Biochemist: Which surface of the target does this antibody Fv cover?

Structural biologist: A helical face of a transposase, where a strip of leucines runs between polar and charged side chains. Every structure and outcome here is computed, and none is measured.

Biochemist: Here are the sequences, numbered sequentially along each chain rather than by an antibody scheme.

Target: MRQNQAETRRQQNVAKRSMTKEAKQLAGLIAGLRESLEEIHKERAGTKLSGAEMGLLDERRNNLLLTIAALNDRLSAVQGLINLGRPHIIRVH

Starting Fv, our first baseline: VH: QVQLPESGPRLVKPSETLSLTCSVSGESVLGPLYSWTWIRQHPGKGLEWIGNIFLETLKFYSPSLKTRLTISIDTSKNQFYLRLNSATAADTAVYYCARARLGYVPSPDEENGMGVWGQGTTVTVSS VL: DIVMTQSPLSLPVTPGEPASISCRSSQSLVLADGNNLLDWYLQKPGQSPQLLIYLASKRASGVPDRFSGSGSGTYFTLKISRVEAEDVGVYYCMQNAQTTFTFGQGTKVEIK

Backbone model:
Amino acid sequence: MRQNQAETRRQQNVAKRSMTKEAKQLAGLIAGLRESLEEIHKERAGTKLSGAEMGLLDERRNNLLLTIAALNDRLSAVQGLINLGRPHIIRVH
Amino acid sequence: QVQLPESGPRLVKPSETLSLTCSVSGESVLGPLYSWTWIRQHPGKGLEWIGNIFLETLKFYSPSLKTRLTISIDTSKNQFYLRLNSATAADTAVYYCARARLGYVPSPDEENGMGVWGQGTTVTVSS
Amino acid sequence: DIVMTQSPLSLPVTPGEPASISCRSSQSLVLADGNNLLDWYLQKPGQSPQLLIYLASKRASGVPDRFSGSGSGTYFTLKISRVEAEDVGVYYCMQNAQTTFTFGQGTKVEIK
């Protein structure tokens, strides 16, 4: 019927694709950072390190954990918004 | 207070490796949500993003340079590096380093984007 | 890859008058929270680039309020309400909505 309804539906689909792309990028960043944590755990476990070397590894680990936490919070918020776009908001022609 | 001086040879011969250092002072290269970035500018041309490294391990490279490019961090020296193999005259440019804060996570206390830049260093690739 | 296209590429200005630069992206830069991952940078003659605007509309620290950014999605504008002589240089938009960055071609602003 009205051009406004078709335009609204088109805008909602564009927004969902954009949010899905953002979620995928966040998840990719998080996955990569978790691999880095795994490497730090191996390095701490398998090597006799000086106090300074241990301190640098702990700083790396702590900043990775802080960054992962911030990205996870963001990803959860984005996924919540995607889920809110369920049937009463978005219609397929 | 954060400073990012670039350093390295001004002249590079064709086929050799272009190597630059960005020394970070006033903060840690390990800061959360930061990526450490290289940008270049050819004579009379615009800015070209080269690549960045996020938290020491996640590396993102310009597609046109990725086969020749390595970016790395040395946390003990608080520095990050650019290596561009097989240099040609087309690599002649001013090279900048910059700190970029990840835009996906806005903060009331910090600006996103590249708020801190080095002064730039000119590299000439010539026989 | 996201392509960033600036217009105009050259902008002669008269001091005291407004100026406007546009930037178009080949893909949407909007995030779920409504922010757009679009920055504006100024490179004054002989200087390193400096951040002017981030998240499409937020002024960086120390940037005068005569600079404003607007736009969403694929079309963005930087406005200077009253151009001053110190505003000359090359202006760049940049997207950071992917794991890679892309600059526009630059807009050279100069006094006519």

How does predicted affinity change with heavy-chain F54D plus light-chain L31Y?

Structural biologist: It falls steeply. Heavy-chain F54, in CDR-H2, lies against target L33 and T67, while light-chain L31 touches target E22. The mutant has no reliable pose. Putting a charge on that greasy patch is plausibly costly, though either mutation could be responsible.

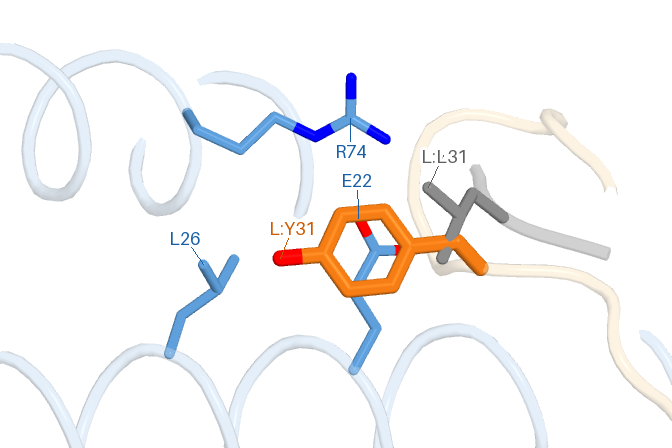
Light-chain L31Y overlaid on the baseline pose near target E22, L26 and R74, with the old side chain gray, the new orange and target residues blue. Dashes in these pictures mark polar contacts in a single prediction; only those that persist from model to model count as bonds in the text.

Biochemist: Does heavy-chain P106L with light-chain V30L hold the target more firmly?

Structural biologist: No, far less firmly, by prediction. Heavy-chain P106, in CDR-H3, only grazes target R74, and the backbone of light-chain V30 hydrogen-bonds to target S18. Those contacts don't explain the loss, and the mutant's placement is uncertain.

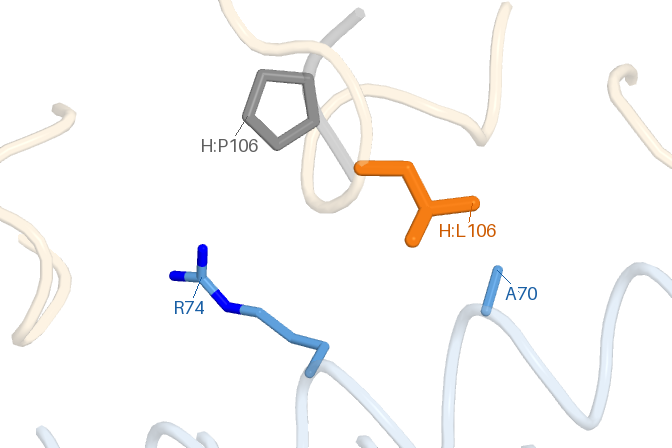
Heavy-chain P106L overlaid on the baseline pose beside target A70 and R74.

Biochemist: Does heavy-chain F54Y with light-chain D33Q strengthen binding?

Structural biologist: No, modelled binding gets much weaker, with no dependable pose. Tyrosine brings a hydroxyl to the patch around target L33, and glutamine lacks the charge for light-chain D33's salt bridge to target R74. Either could hurt.

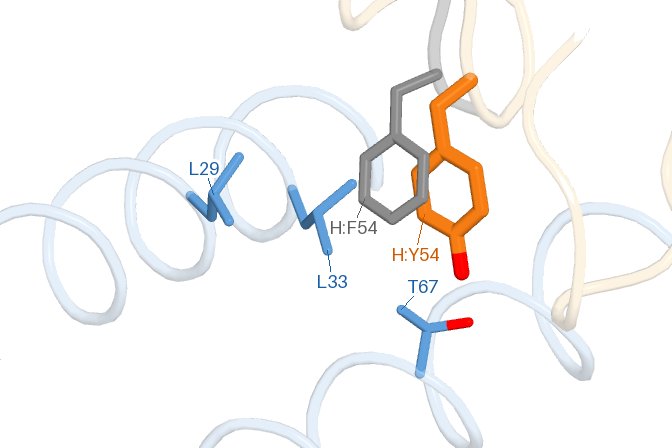
Heavy-chain F54Y overlaid on the baseline pose near target L29, L33 and T67.

Biochemist: Do heavy-chain F54M and F60L bring stronger binding?

Structural biologist: No, predicted binding weakens sharply, and the docking is unresolved. The original CDR-H2 rings cover target L29, L33 and T67. Both replacements are hydrophobic, so I infer that shape matters at one or both positions.

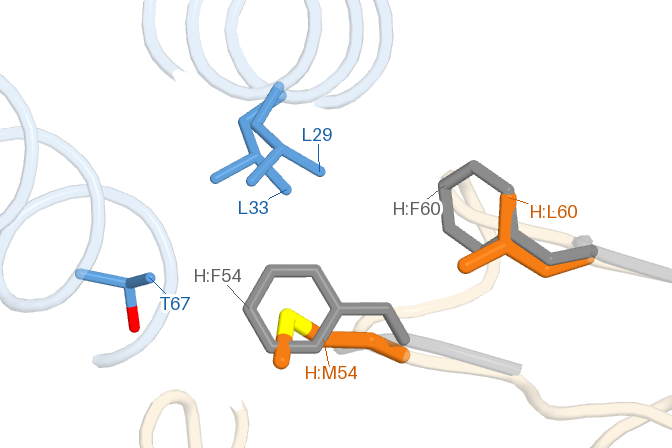
Heavy-chain F54M and F60L overlaid on the baseline pose beside target L29, L33 and T67.

Biochemist: Is heavy-chain S28A with Y104R an upgrade or a downgrade?

Structural biologist: A large predicted downgrade, without a trustworthy pose. Alanine cannot keep heavy-chain S28's hydrogen bond to target E59. Heavy-chain Y104 rests on target E22, Q25, L26 and L29, hydrogen-bonding to Q25, and a positive charge may sit poorly by those leucines.

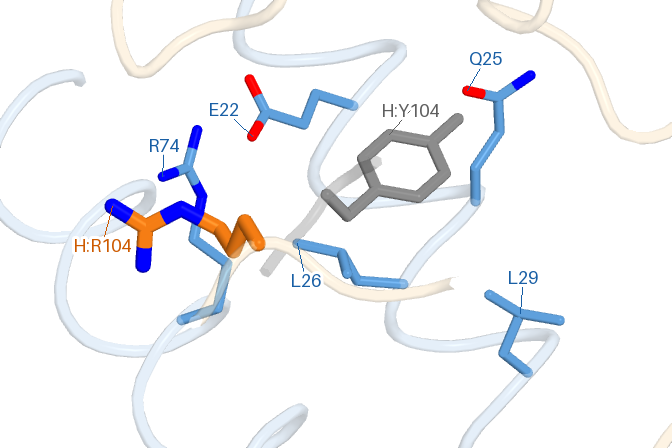
Heavy-chain Y104R overlaid on the baseline pose among target E22, Q25, L26, L29 and R74.

Biochemist: Does heavy-chain T57L with light-chain A32M give better affinity?

Structural biologist: No, much poorer predicted affinity. Leucine lacks the hydroxyl that heavy-chain T57 offers target S36. Light-chain A32, in CDR-L1, nestles against target M19 and V78, where methionine may be too long. With no settled pose, both ideas remain guesses.

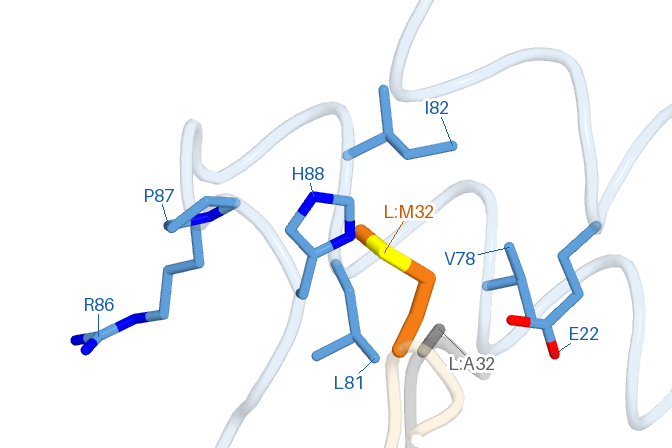
Light-chain A32M with nearby target residues including E22, V78 and L81.

Biochemist: What happens with heavy-chain L30F plus light-chain T99I?

Structural biologist: Predicted affinity drops a long way. Heavy-chain L30, in CDR-H1, leans on target E59 and R60, while light-chain T99 just brushes target Q25. The ring might crowd its site, but the mutant cannot be placed reliably enough to tell.

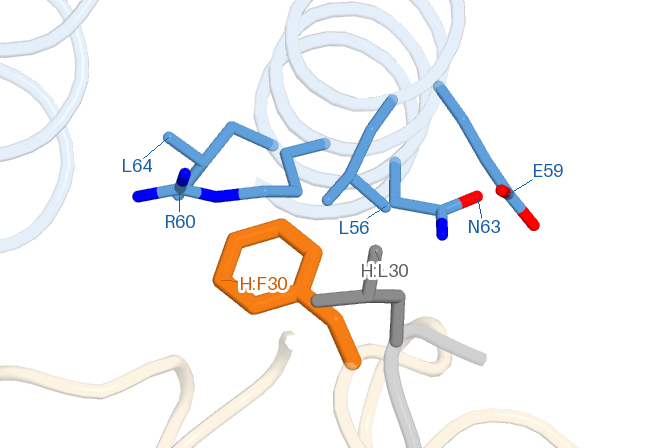
Heavy-chain L30F near target L56, E59, R60 and N63.

Biochemist: Is the target held more firmly with heavy-chain L33F and light-chain Q98D?

Structural biologist: Yes, more firmly in the prediction. The old leucine contacts target T67, whereas the ring spans L66, T67 and A70. Heavy-chain L102 and V105 also gain contacts with target L71 and A70. Light-chain position 98 goes from skimming target K21 and Q25 to no consistent contact. Broader nonpolar coverage probably helps, though the mutations aren't separated. Both enter the baseline.

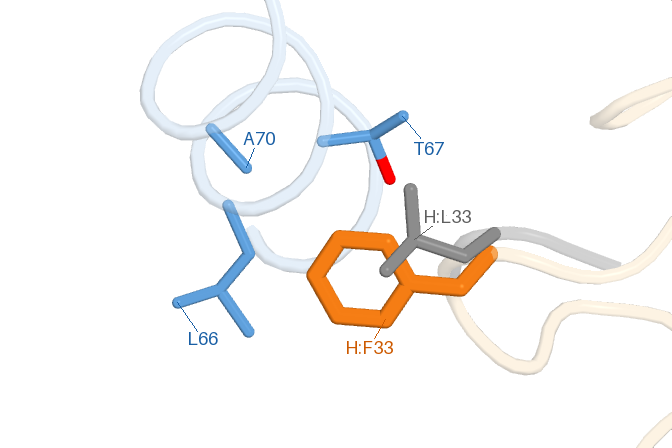
Heavy-chain L33F beside target L66, T67 and A70.

Biochemist: Do heavy-chain L55D and light-chain L31W strengthen the hold?

Structural biologist: No, it is computed to be far weaker. Heavy-chain position 55 leaves target N63 and L64 to hydrogen-bond with S36 and pair with R60, while heavy-chain E56 loses its own salt bridge to R60. The tryptophan keeps target E22 and adds Q25. The new polar contacts seemingly fail to repay the lost hydrophobic packing.

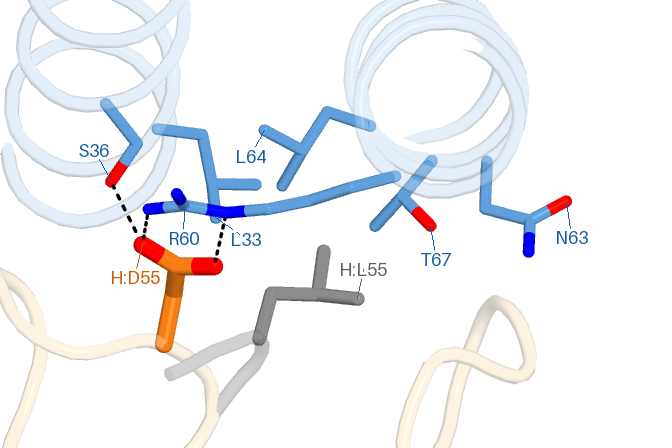
Heavy-chain L55D among target residues including S36, R60, N63 and L64.

Biochemist: Does stronger binding result from heavy-chain L30I with light-chain G34L?

Structural biologist: No, predicted binding roughly matches the baseline. Isoleucine preserves the packing on target E59 and R60 and the backbone hydrogen bond to N63. The new leucine reaches target I89, which glycine doesn't, but heavy-chain L55 loses target N63. Neither mutation is kept.

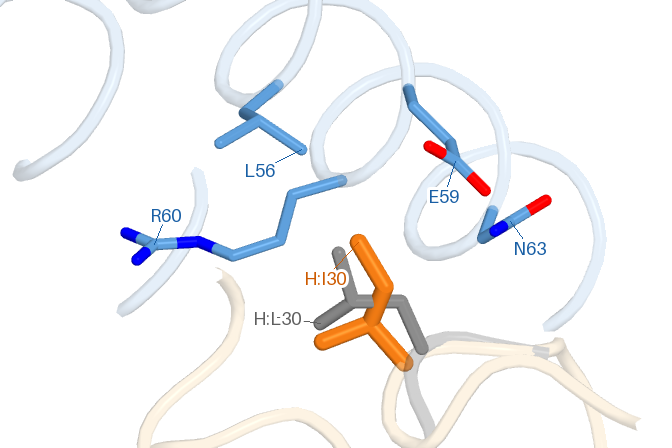
Heavy-chain L30I near target L56, E59, R60 and N63.

Biochemist: Upgrade or downgrade for heavy-chain P32A with E56G?

Structural biologist: A predicted upgrade. Alanine touches target N63 as proline does. Glycine trades the salt bridge with target R60 for a backbone hydrogen bond to it. Heavy-chain F54 and L58 pick up target L29 and G32, respectively, though heavy-chain V105 loses target L71. Added flexibility may let the loops settle closer. Both mutations are carried forward.

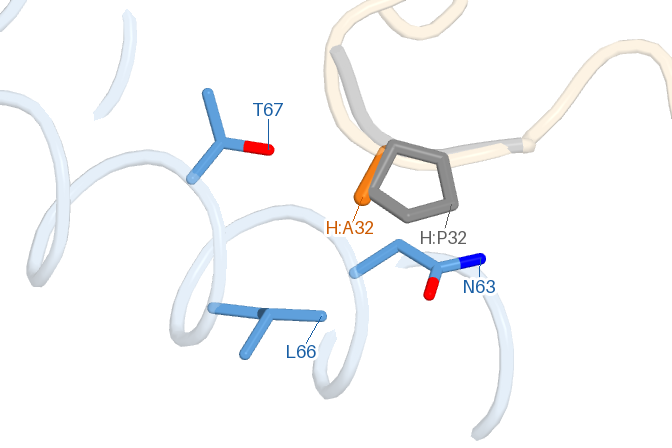
Heavy-chain P32A beside target N63, L66 and T67.

Biochemist: Is affinity better with heavy-chain Y104L and light-chain A32S?

Structural biologist: No, predicted affinity is poorer. In this baseline the tyrosine covers target E22, L26 and L29, and its backbone bonds to R74; leucine reaches only Q25 and L29. Serine adds a hydrogen bond to target E22 but gives up M19 and V78. Reduced packing at either site could explain it.

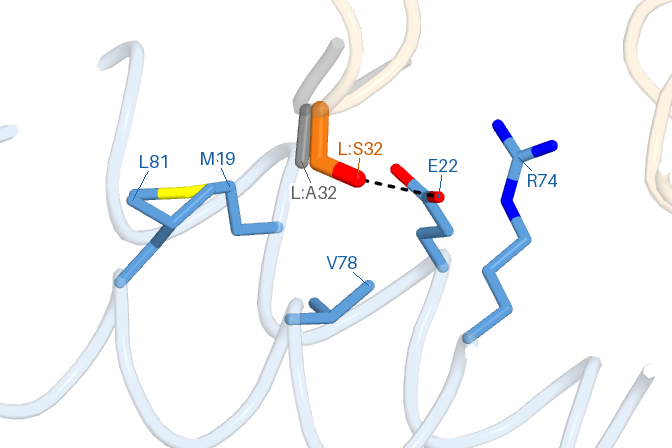
Light-chain A32S among target M19, E22, R74, V78 and L81.

Biochemist: How does affinity respond to heavy-chain F33S with Y104N?

Structural biologist: It falls in the prediction. Serine has no lasting contact where phenylalanine covers target L66, T67 and A70. Asparagine retains the backbone bond to target R74 but none of the tyrosine's packing. Both are probably too small and polar to replace the rings.

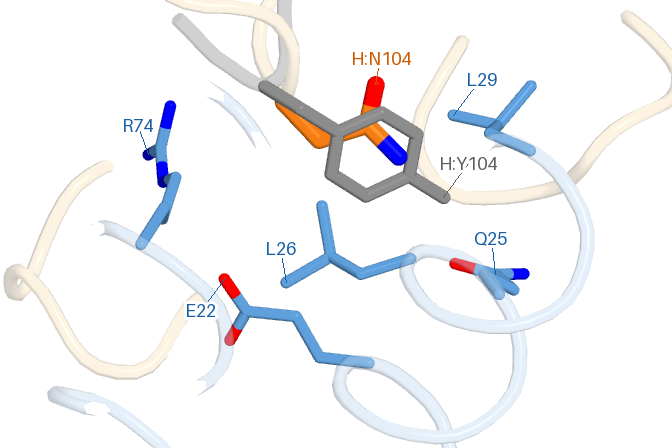
Heavy-chain Y104N near target E22, Q25, L26, L29 and R74.

Biochemist: Do heavy-chain L55I and Y104Q grip the target more firmly?

Structural biologist: No, about as firmly, as modelled, so the baseline stands. Isoleucine keeps target L64 and T67 but loses L33 and N63. Glutamine still covers target L26 and L29 and hydrogen-bonds to Q25. So the ring seems dispensable here, perhaps because glutamine reaches both leucines.

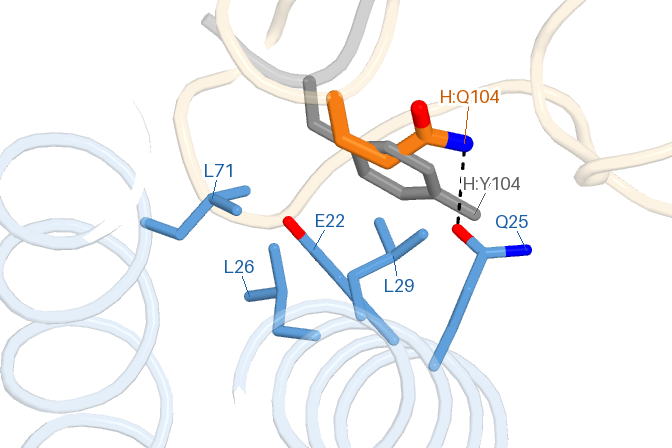
Heavy-chain Y104Q among target E22, Q25, L26, L29 and L71.

Biochemist: Do heavy-chain S28D and L58I strengthen binding?

Structural biologist: No, expected binding gets weaker. Isoleucine keeps leucine's contacts with target L29, G32 and L33. Aspartate gains a salt bridge to target R60, but replaces the hydrogen bond to E59 with a close approach of like charges. I suspect that repulsion.

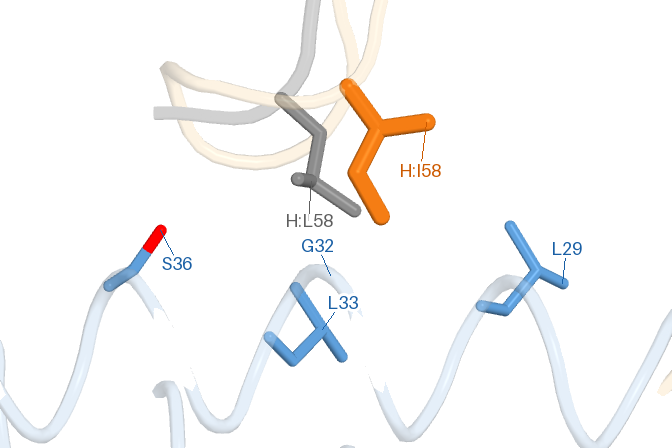
Heavy-chain L58I beside target L29, G32, L33 and S36.

Biochemist: And does heavy-chain S28D with G31Y bring stronger binding?

Structural biologist: No, predicted binding weakens greatly, and the pose shifts. Aspartate abandons target E59 for a salt bridge with R91. Glycine lightly touches target N63, whereas tyrosine grazes Q25 instead. Heavy-chain F33 loses its backbone bond to target T67, and heavy-chain F54 leaves target L29. Repulsion, added bulk or both may displace the loop.

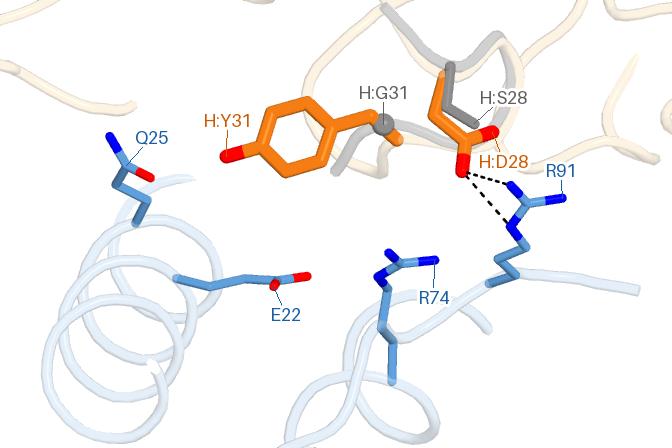
Heavy-chain S28D and G31Y, with the old binder overlaid on the new pose, near target E22, Q25, R74 and R91.

Biochemist: Which design comes out best overall?

Structural biologist: The one carrying heavy-chain P32A, L33F and E56G with light-chain Q98D, whose aspartate now hydrogen-bonds to target Q25. It is predicted to bind far better than the start, with a confidently modelled interface.

Its sequence: VH: QVQLPESGPRLVKPSETLSLTCSVSGESVLGAFYSWTWIRQHPGKGLEWIGNIFLGTLKFYSPSLKTRLTISIDTSKNQFYLRLNSATAADTAVYYCARARLGYVPSPDEENGMGVWGQGTTVTVSS VL: DIVMTQSPLSLPVTPGEPASISCRSSQSLVLADGNNLLDWYLQKPGQSPQLLIYLASKRASGVPDRFSGSGSGTYFTLKISRVEAEDVGVYYCMQNADTTFTFGQGTKVEIK

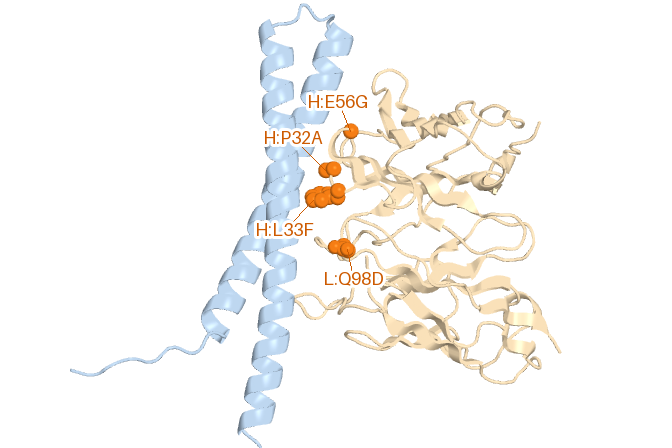
The whole final complex, target pale blue and binder pale orange, with side chains that differ from the start as orange spheres.

Biochemist: So what does this target want from a binder?

Structural biologist: The predictions favor hydrophobic coverage of its helices, bearing in mind that every mutation comes paired. That means phenylalanine at heavy-chain 33 over target L66, T67 and A70, and heavy-chain F54, L55, L58 and F60 over target L29, L33 and L64. Heavy-chain 104 suits tyrosine or glutamine, reaching target L26 and L29. Leucine or isoleucine fits heavy-chain 30, and alanine and glycine suit heavy-chain 32 and 56.

Around that core, they favor keeping heavy-chain S28 and T57 for hydrogen bonds, small light-chain A32 against target M19 and V78, and light-chain D33 opposite target R74. They disfavor acids beside target E59, charges on the leucine strip, and trading away packing for an extra polar contact.